Mutations in a minibinder against a bacterial acetyltransferase

The target was a bacterial acetyltransferase, or possibly one domain of it. The site ran across several strands, their adjoining loops and part of a helix, and a 69-residue minibinder lay against it with two helices. All structures and outcomes here were computed, so every statement about binding is a prediction.

Target sequence: MNEVRDNRAEQEFTLEVDGERAVAAYQLYGDEIVFTHTVVPPAIEGRGVGSRLIRVALDSARDRGLKVLPQCPFVADFIRKHPGYRDLVG

Starting binder: DKELKRVEKEYEYYSKISNSLYRLYKYLKRNGGRFSAALIRIAERAWKKYHKISTKKFRKYREYKRLLQ

Computed backbone of the complex, before any changes:
């Protein structure tokens, strides 16, 4: 199964690939979502997994009207490289 | 703007450490049968310590950035 899921109880977006789990952890504060940590297991690095995960997470934030605080440098760098998401940054 | 760059580098430094420790913690938890509970708790405490620091530095970075706009 290869869809990104929003696990709200754990405050994590997850993506399963080849039995490995990539994670984008977040914290919600009112209308702000803070992306704090991003983990892509070594076994699935270099396959665009992190980018897929963050793209879905940012699209979700946009759809929910949340302002994004990219505390995690991976997310901050992703936004810098993909200007279409820069308007989300609070 | 030299101060903004310094504050940005500082927050990024602690955020990278926090992320590395979070990665370690998640790895140890996923493989919990192979690792002692004490080791997992040490990793968790280390991660949370640096997460708290990186959060404070990120707030400082955001404040400086706002003041320069």
């Amino acid at each position: 199964m290869n869809e990104v899921r929003d696990n709200r109880a754990e405050q994590e977006f997850t993506l399963e690939v080849d039995g490995e789990r990539a994670v984008a952890a977040y914290q919600l504060y009112g209308d702000e979502i803070v992306f704090t940590h991003t983990v892509v297991p070594p076994a699935i690095e270099g396959r665009g997994v992190g980018s897929r995960l963050i793209r879905v997470a940012l699209d979700s934030a946009r759809d929910r009207g949340l302002k994004v605080l990219p505390q995690c440098p991976f997310v901050a760098d992703f936004i810098r490289k993909h200007p279409g998401y820069r308007d989300l940054v609070g | 703007d030299k101060e903004l760059k310094r504050v940005e580098k500082e927050y990024e430094y602690y955020s990278k450490i926090s992320n590395s420790l979070y990665r370690l913690y998640k790895y140890l938890k996923r493989n919990g049968g192979r690792f002692s509970a004490a080791l997992i708790r040490i990793a968790e405490r280390a991660w949370k310590k640096y997460h708290k620091i990186s959060t404070k530095k990120f707030r400082k970075y955001r404040e400086y950035k706002r003041l320069l706009q």

Each trial mutated the current lead, initially the starting binder, and its mutations were carried forward only where stated. Mutated positions always belong to the binder.

Trial 1 was p.Tyr22Phe/p.Thr55Val. Tyr22, on the first helix, had hydrogen-bonded to target Glu12 and rested against Ala25, His37 and Val39, while Thr55, on the second, had hydrogen-bonded to target Gln71. The variant gave a large loss in predicted affinity. Phe22 kept only target Ala25 and His37, Val55 just grazed Gln71, and binder Phe58 lost target Leu69. Removing the hydroxyls may have been costly, though the trial could not show which mattered.

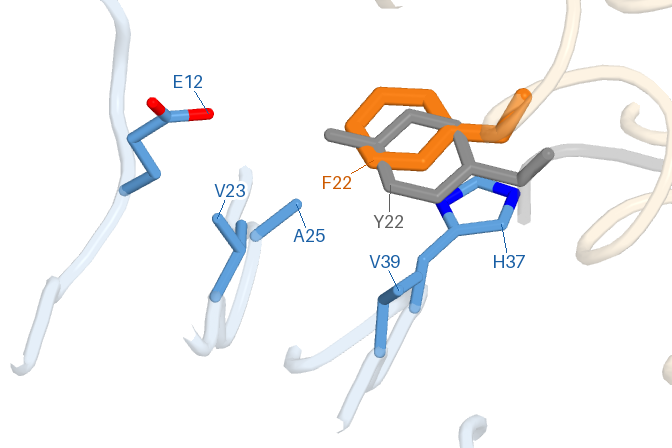
Binder p.Tyr22Phe beside target Glu12, Ala25, His37 and Val39, with the old side chain gray, the new one orange and target residues blue. Throughout, dashed lines are the polar contacts of just the one model drawn; some don't hold up in repeat predictions, and the text doesn't count them.

Trial 2 made p.Tyr11Trp/p.Ser15Ala on the first helix. Tyr11 had leaned on target Gln71, and Ser15 had hydrogen-bonded to that residue's backbone and touched Pro73. Relative to the current lead, the pair seemed to favor complex formation in the model, and it became the new lead. Trp11 spanned target Gln71, Pro73 and Ala76 and bonded to the Gln71 backbone, while Ala15 kept Pro73. The indole plausibly added surface while replacing the serine's hydrogen bond.

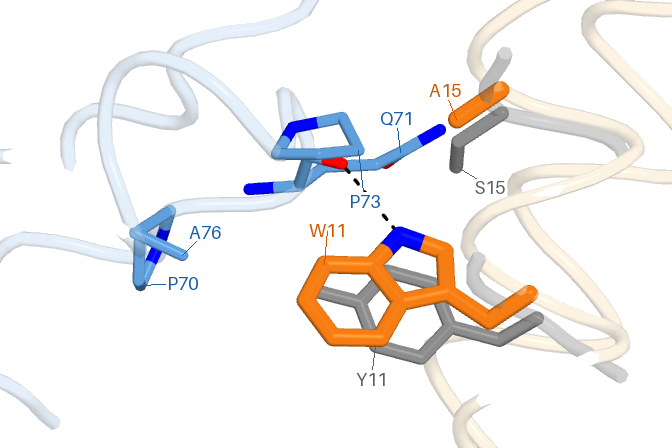
Binder p.Tyr11Trp/p.Ser15Ala with target Gln71, Pro73 and Ala76.

Next came trial 3, p.Arg30Met/p.His51Asn. Arg30, on the first helix, had sat near the similarly charged target Arg21, and His51, on the second, had covered target Thr36 and His37. The pair hurt predicted binding. Met30 made no lasting contact, and Asn51 only brushed target His37 and Gln71. Lost packing at 51 may have outweighed any relief of charge repulsion.

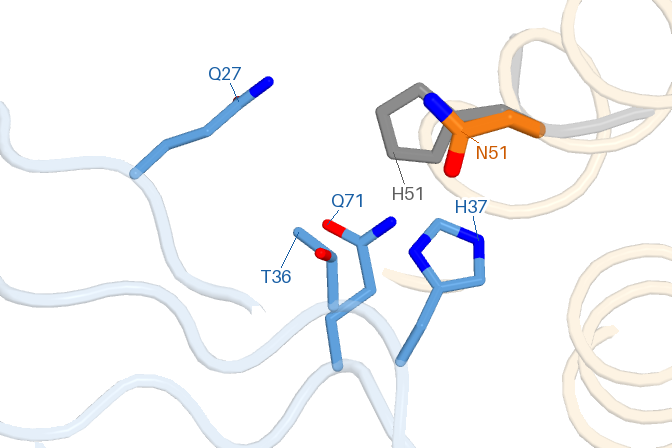
Binder p.His51Asn with target Thr36, His37 and Gln71.

Trial 4, p.Ala15Leu/p.Arg23Trp, changed first-helix residues that had touched target Pro73 and Val39, respectively. It probably left the binder holding far less tightly, according to the prediction. The variant could not be placed reliably on the target. Crowding by either bulkier side chain was a possible cause.

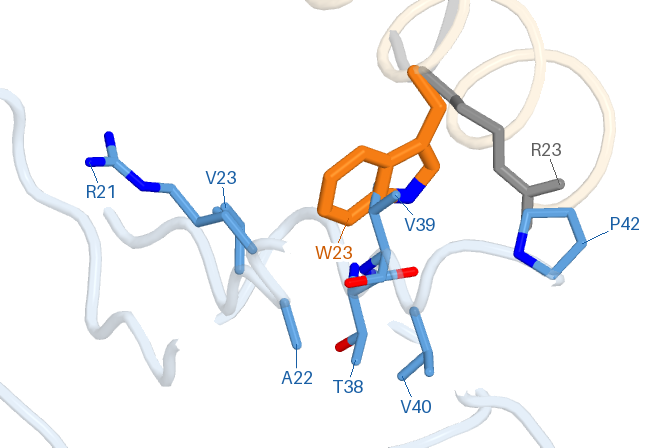
Binder p.Arg23Trp, overlaid on the lead's pose, with target Val39, Val40 and Pro42.

Trial 5 was p.Trp11Phe/p.His51Gln. Trp11 had engaged target Gln71, Pro73 and Ala76, and His51 had met Thr36 and His37. The result was a large drop in predicted affinity. Phe11 reached only target Gln71, without the backbone bond, and Gln51 traded its packing for a hydrogen bond to target His37. Both positions apparently covered less of the site.

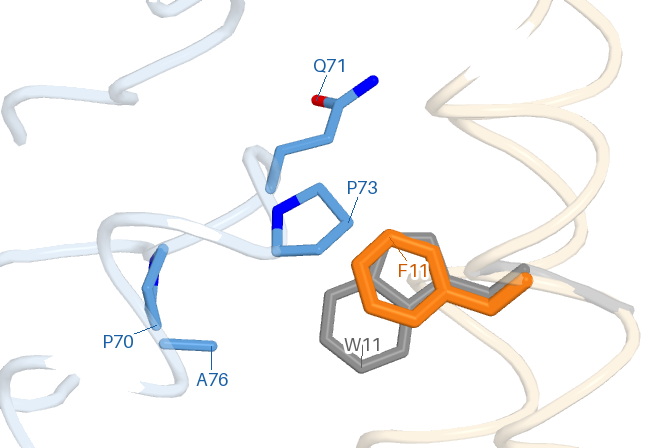
Binder p.Trp11Phe with target Gln71, Pro73 and Ala76.

Trial 6 introduced p.Ser18Asn/p.Tyr22Leu. Ser18 had hydrogen-bonded to target His37, and Tyr22, a turn along the helix, had contacted Glu12, Ala25, His37 and Val39 on the target's strands. Compared with the current lead, the pair seemed to strongly disfavor the modeled complex. No dependable pose emerged. Leucine may have been a poor substitute for a flat ring, although Asn18 could have contributed.

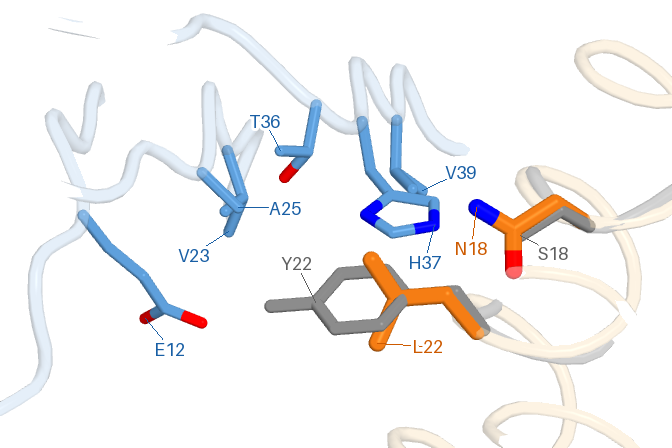
Binder p.Ser18Asn/p.Tyr22Leu, overlaid on the lead's pose, with target Ala25, His37 and Val39.

Trial 7 brought p.Arg30Glu/p.Phe58Ser. Arg30 had neighbored target Arg21, and Phe58, on the second helix, had nestled against target Leu69, Pro70 and Gln71. This hurt predicted binding badly and left the binder's placement uncertain. A small polar serine could hardly cover the same patch as a phenyl ring, making it the likelier cause, though it was not tested alone.

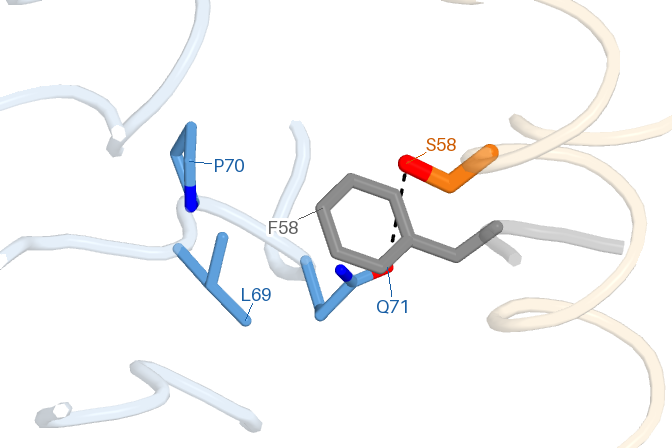
Binder p.Phe58Ser with target Leu69, Pro70 and Gln71.

Trial 8, p.Asn19Ser/p.Arg62Ile, altered both helices. Asn19 had touched target His37 and bonded to the Thr38 backbone, while Arg62 had touched target Leu69 and bonded to the Gly90 backbone. The variant was expected to bind much less tightly. Ser19 scarcely reached target His37, Ile62 had no stable partner, and binder Trp47 lost its hydrogen bond to His37. Serine was probably too short for its backbone bond, and isoleucine had no side-chain donor.

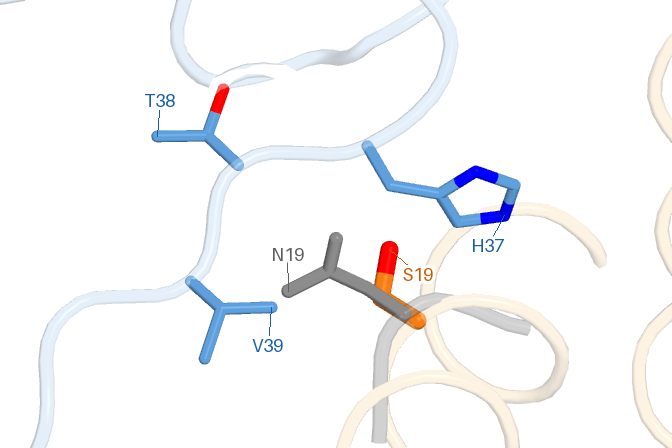
Binder p.Asn19Ser with target His37, Thr38 and Val39.

Trial 9 was p.Ala15Ser/p.His51Leu. Ala15 had rested on target Pro73, and His51 on Thr36 and His37. Predicted affinity came out near parity. Ser15 kept target Pro73 and Leu51 kept Thr36. Binder Lys26 gained a salt bridge to target Glu10, while binder Tyr22 lost target Val39. Both replacements seemed tolerable, perhaps because 15 stayed small and 51 still packed.

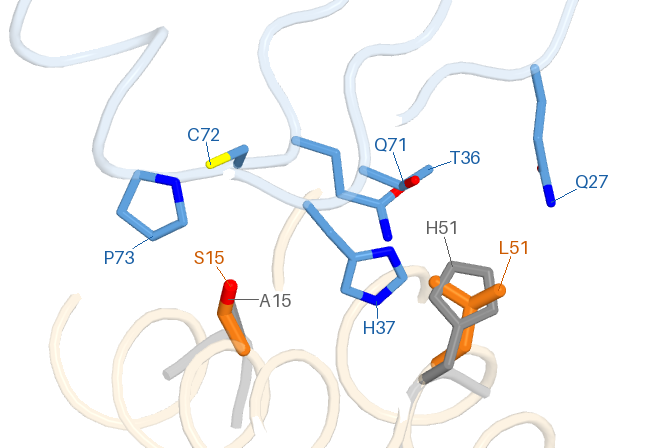
Binder p.Ala15Ser/p.His51Leu with target Thr36, His37 and Pro73.

Trial 10 combined p.Ser18Asn/p.Tyr22Phe, replacing residues that had hydrogen-bonded to target His37 and Glu12, respectively. Against the current lead, it appeared to disfavor complex formation in the model. Asn18 bonded to and pressed against target His37, and Phe22 kept Ala25, His37 and Val39 without the Glu12 bond. The extra bulk at 18 or the missing hydroxyl could have been responsible; the contacts did not settle it.

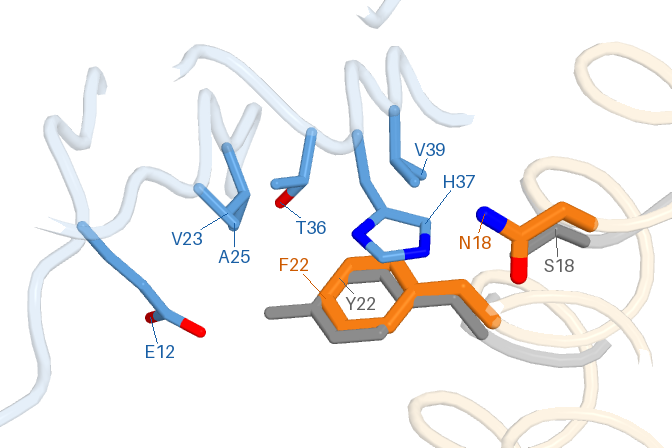
Binder p.Ser18Asn/p.Tyr22Phe with target Glu12, Ala25, His37 and Val39.

Then came trial 11, p.Arg30Asp/p.Ser54Gln. Arg30 had lain near target Arg21, and Ser54, on the second helix, had only skimmed target Gln71. The pair made little difference to predicted binding. Asp30 found no steady partner, while Gln54 bonded to the backbones of target Thr36 and Gln71. Binder Ser18, Asn19 and His51 all lost contacts with target His37, which may have canceled the gain.

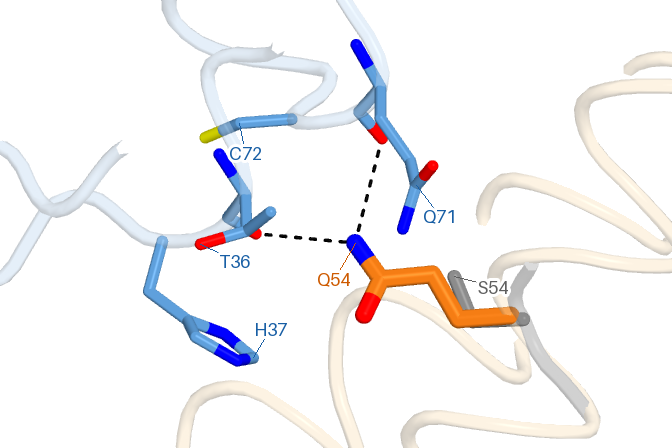
Binder p.Ser54Gln with target Thr36, His37 and Gln71.

Trial 12, p.His51Glu/p.Arg62Glu, put two acids on the second helix. His51 had contacted target Thr36 and His37, and Arg62 had reached Leu69 and Gly90. By the prediction, the binder probably held far less tightly. Glu51 made only glancing contact, Glu62 made none consistently, and binder Ser18 lost its bond to target His37. New polar contacts from binder Asn19 and Lys26 apparently could not make up for the lost packing and backbone bond.

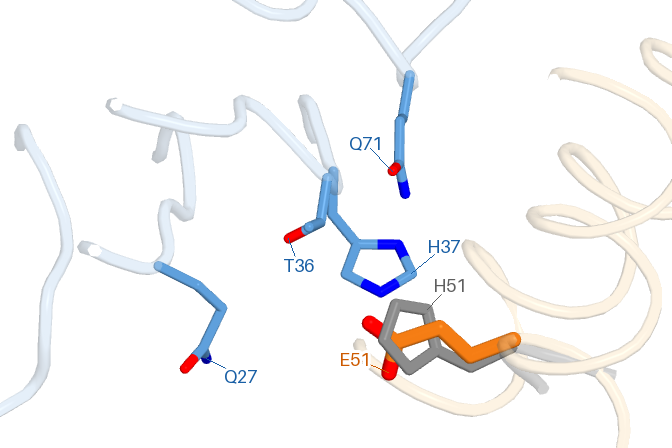
Binder p.His51Glu with target Thr36 and His37.

Trial 13 was p.Ala15Val/p.Arg30Asp, at positions beside target Pro73 and Arg21, respectively. The variant showed a large loss of predicted affinity and had no trustworthy pose. Since Asp30 had been tolerated in trial 11, suspicion fell on valine, whose branched side chain needs more room and suits helices less well than alanine.

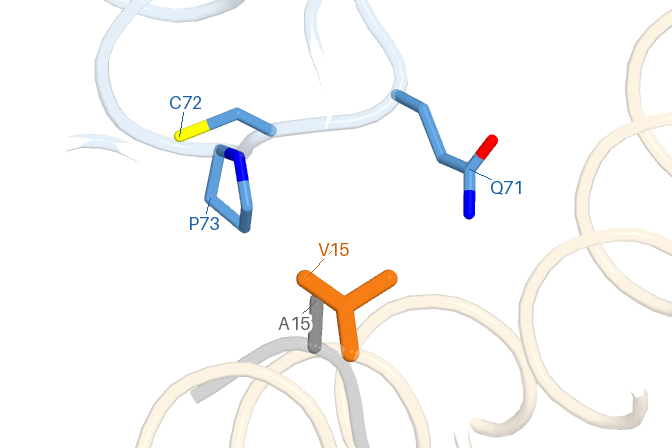
Binder p.Ala15Val with target Gln71, Cys72 and Pro73.

Trial 14, p.Ala15Arg/p.Arg30Ala, changed the same neighbors of target Pro73 and Arg21. Relative to the current lead, it was predicted to strongly disfavor complex formation. The model gave no reliable arrangement to inspect, but a long, charged arginine plausibly did not fit where a methyl group had met the proline.

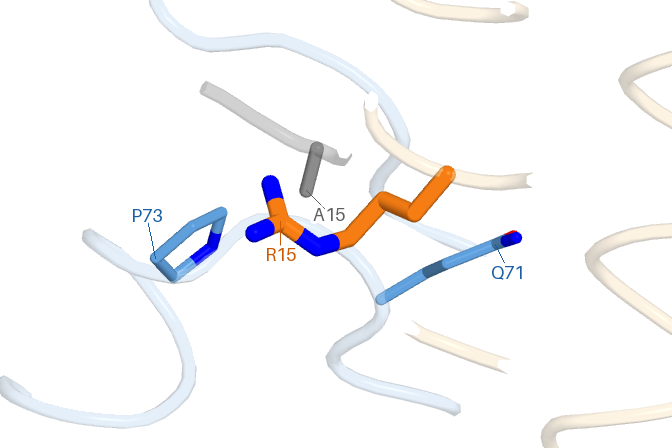
Binder p.Ala15Arg with target Gln71 and Pro73.

Trial 15 turned to p.Tyr22Lys/p.Ser54Arg. Tyr22 had bonded to target Glu12 and covered Ala25, His37 and Val39, while Ser54 had lightly touched target Gln71. The pair severely hurt predicted binding, and no clear pose resulted. Losing the ring over a largely nonpolar patch was a likely reason, though Arg54 may also have crowded the interface.

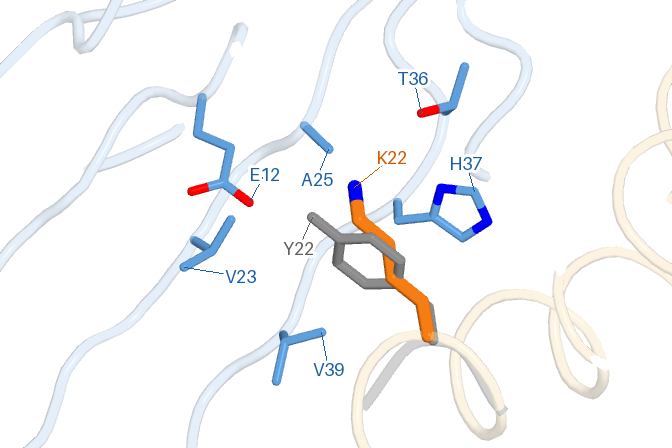
Binder p.Tyr22Lys, overlaid on the lead's pose, with target Glu12, Ala25, His37 and Val39.

Trial 16 made p.Ala15Met/p.Arg30Gln, where Ala15 had touched target Pro73 and Arg30 had approached Arg21. The binder was expected to hold much less tightly. Met15 contacted target Gln71 and Pro73, and Gln30 had no steady partner. These contacts did not explain the loss, but it matched the other trials with a large residue at 15.

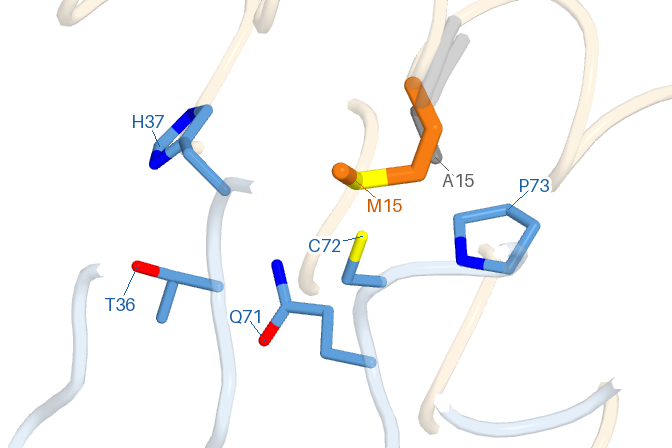
Binder p.Ala15Met with target Gln71, Cys72 and Pro73.

Trial 17 was p.Tyr22Phe/p.His51Leu. Tyr22 had engaged target Glu12, Ala25, His37 and Val39, and His51 had lain against Thr36 and His37. The variant gave a gain in predicted affinity and became the current lead. Both new residues preserved the old packing, although the bond to target Glu12 disappeared, binder Trp11 lost target Pro73, and binder Trp47 lost its bond to His37. A more nonpolar surface around target His37 may have helped. Each mutation had appeared in other pairs without a gain, so neither could take the credit alone.

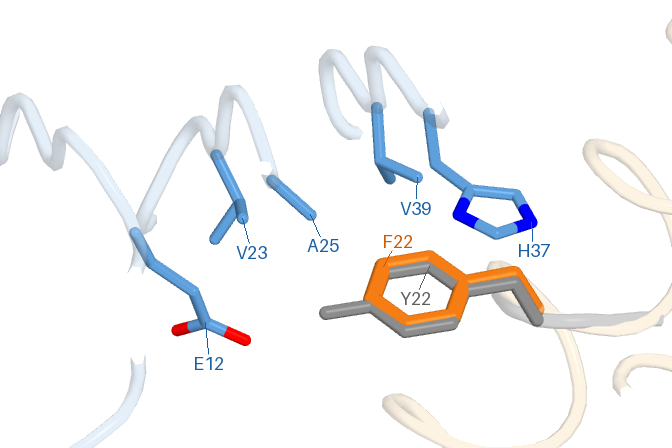
Binder p.Tyr22Phe with target Glu12, Ala25, His37 and Val39.

Trial 18, p.Lys5Asp/p.Leu39Ala, changed one residue on each helix, neither in steady contact with the target. Relative to the current lead, it seemed to leave modeled complex formation about the same. The replacements did not engage the target either, which probably explained the tolerance.

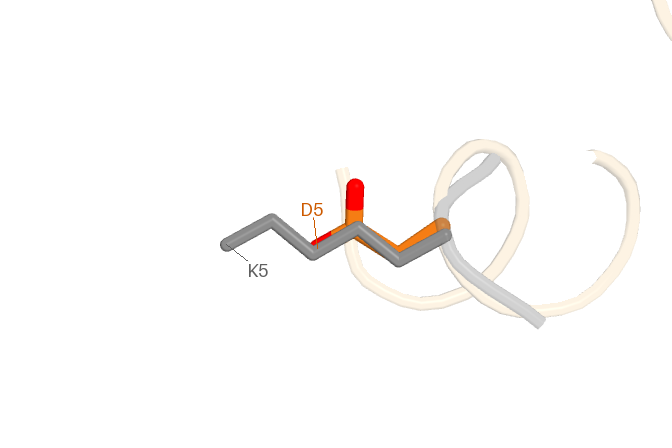
Binder p.Lys5Asp, with no target residue near enough to draw.

Trial 19 concerned p.Lys9Gly/p.Glu10Leu, at adjacent first-helix positions without lasting target contacts. It left predicted binding essentially unchanged. Gly9 and Leu10 also stayed off the interface, and any loosening of the helix by glycine did not show in the outcome.

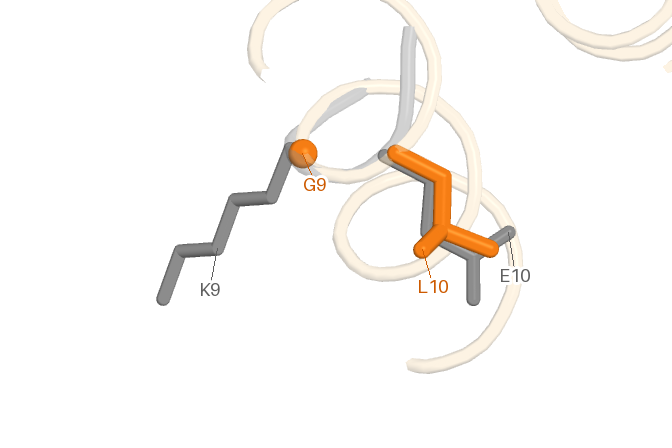
Binder p.Lys9Gly/p.Glu10Leu, with no target residue near enough to draw.

The best design was that of trial 17, carrying p.Tyr11Trp/p.Ser15Ala/p.Tyr22Phe/p.His51Leu. Its predicted binding was far better than the starting binder's, and its interface was modeled with confidence.

Final binder: DKELKRVEKEWEYYAKISNSLFRLYKYLKRNGGRFSAALIRIAERAWKKYLKISTKKFRKYREYKRLLQ

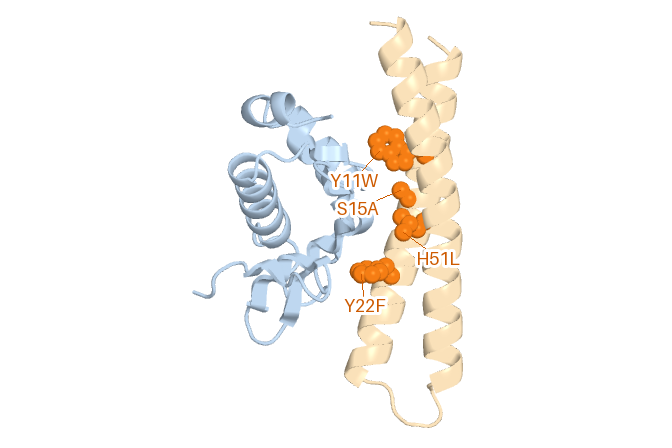
The whole final complex, with the target pale blue, the binder pale orange and side chains that differ from the start as orange spheres.

Overall, the predictions favored nonpolar packing on two target patches. Around target Leu69 to Ala76, they favored tryptophan at binder position 11, a small alanine or serine at 15, and the original phenylalanine at 58. Over target Ala25, Thr36, His37 and Val39, they favored an aromatic ring at 22 and a side chain able to pack at 51, best as phenylalanine with leucine, alongside binder Trp47. The best model also held hydrogen bonds from binder Ser18 to target His37, from Ser54 and Thr55 to target Gln71, and from Asn19, Arg23 and Arg62 to the target backbone, plus a salt bridge from Lys26 to target Glu12.

Since all mutations came in pairs, the changes to avoid were inferred. The predictions went against residues larger than serine at 15, nonaromatic residues at 22, and asparagine, glutamine or glutamate at 51. Variants with binder Phe11, Asn18, Ser19, Trp23, Val55 or Ser58, or without Arg62, also fared poorly. Removing the positive charge at 30 brought no evident benefit, while binder positions 5, 9, 10 and 39 tolerated the substitutions tried.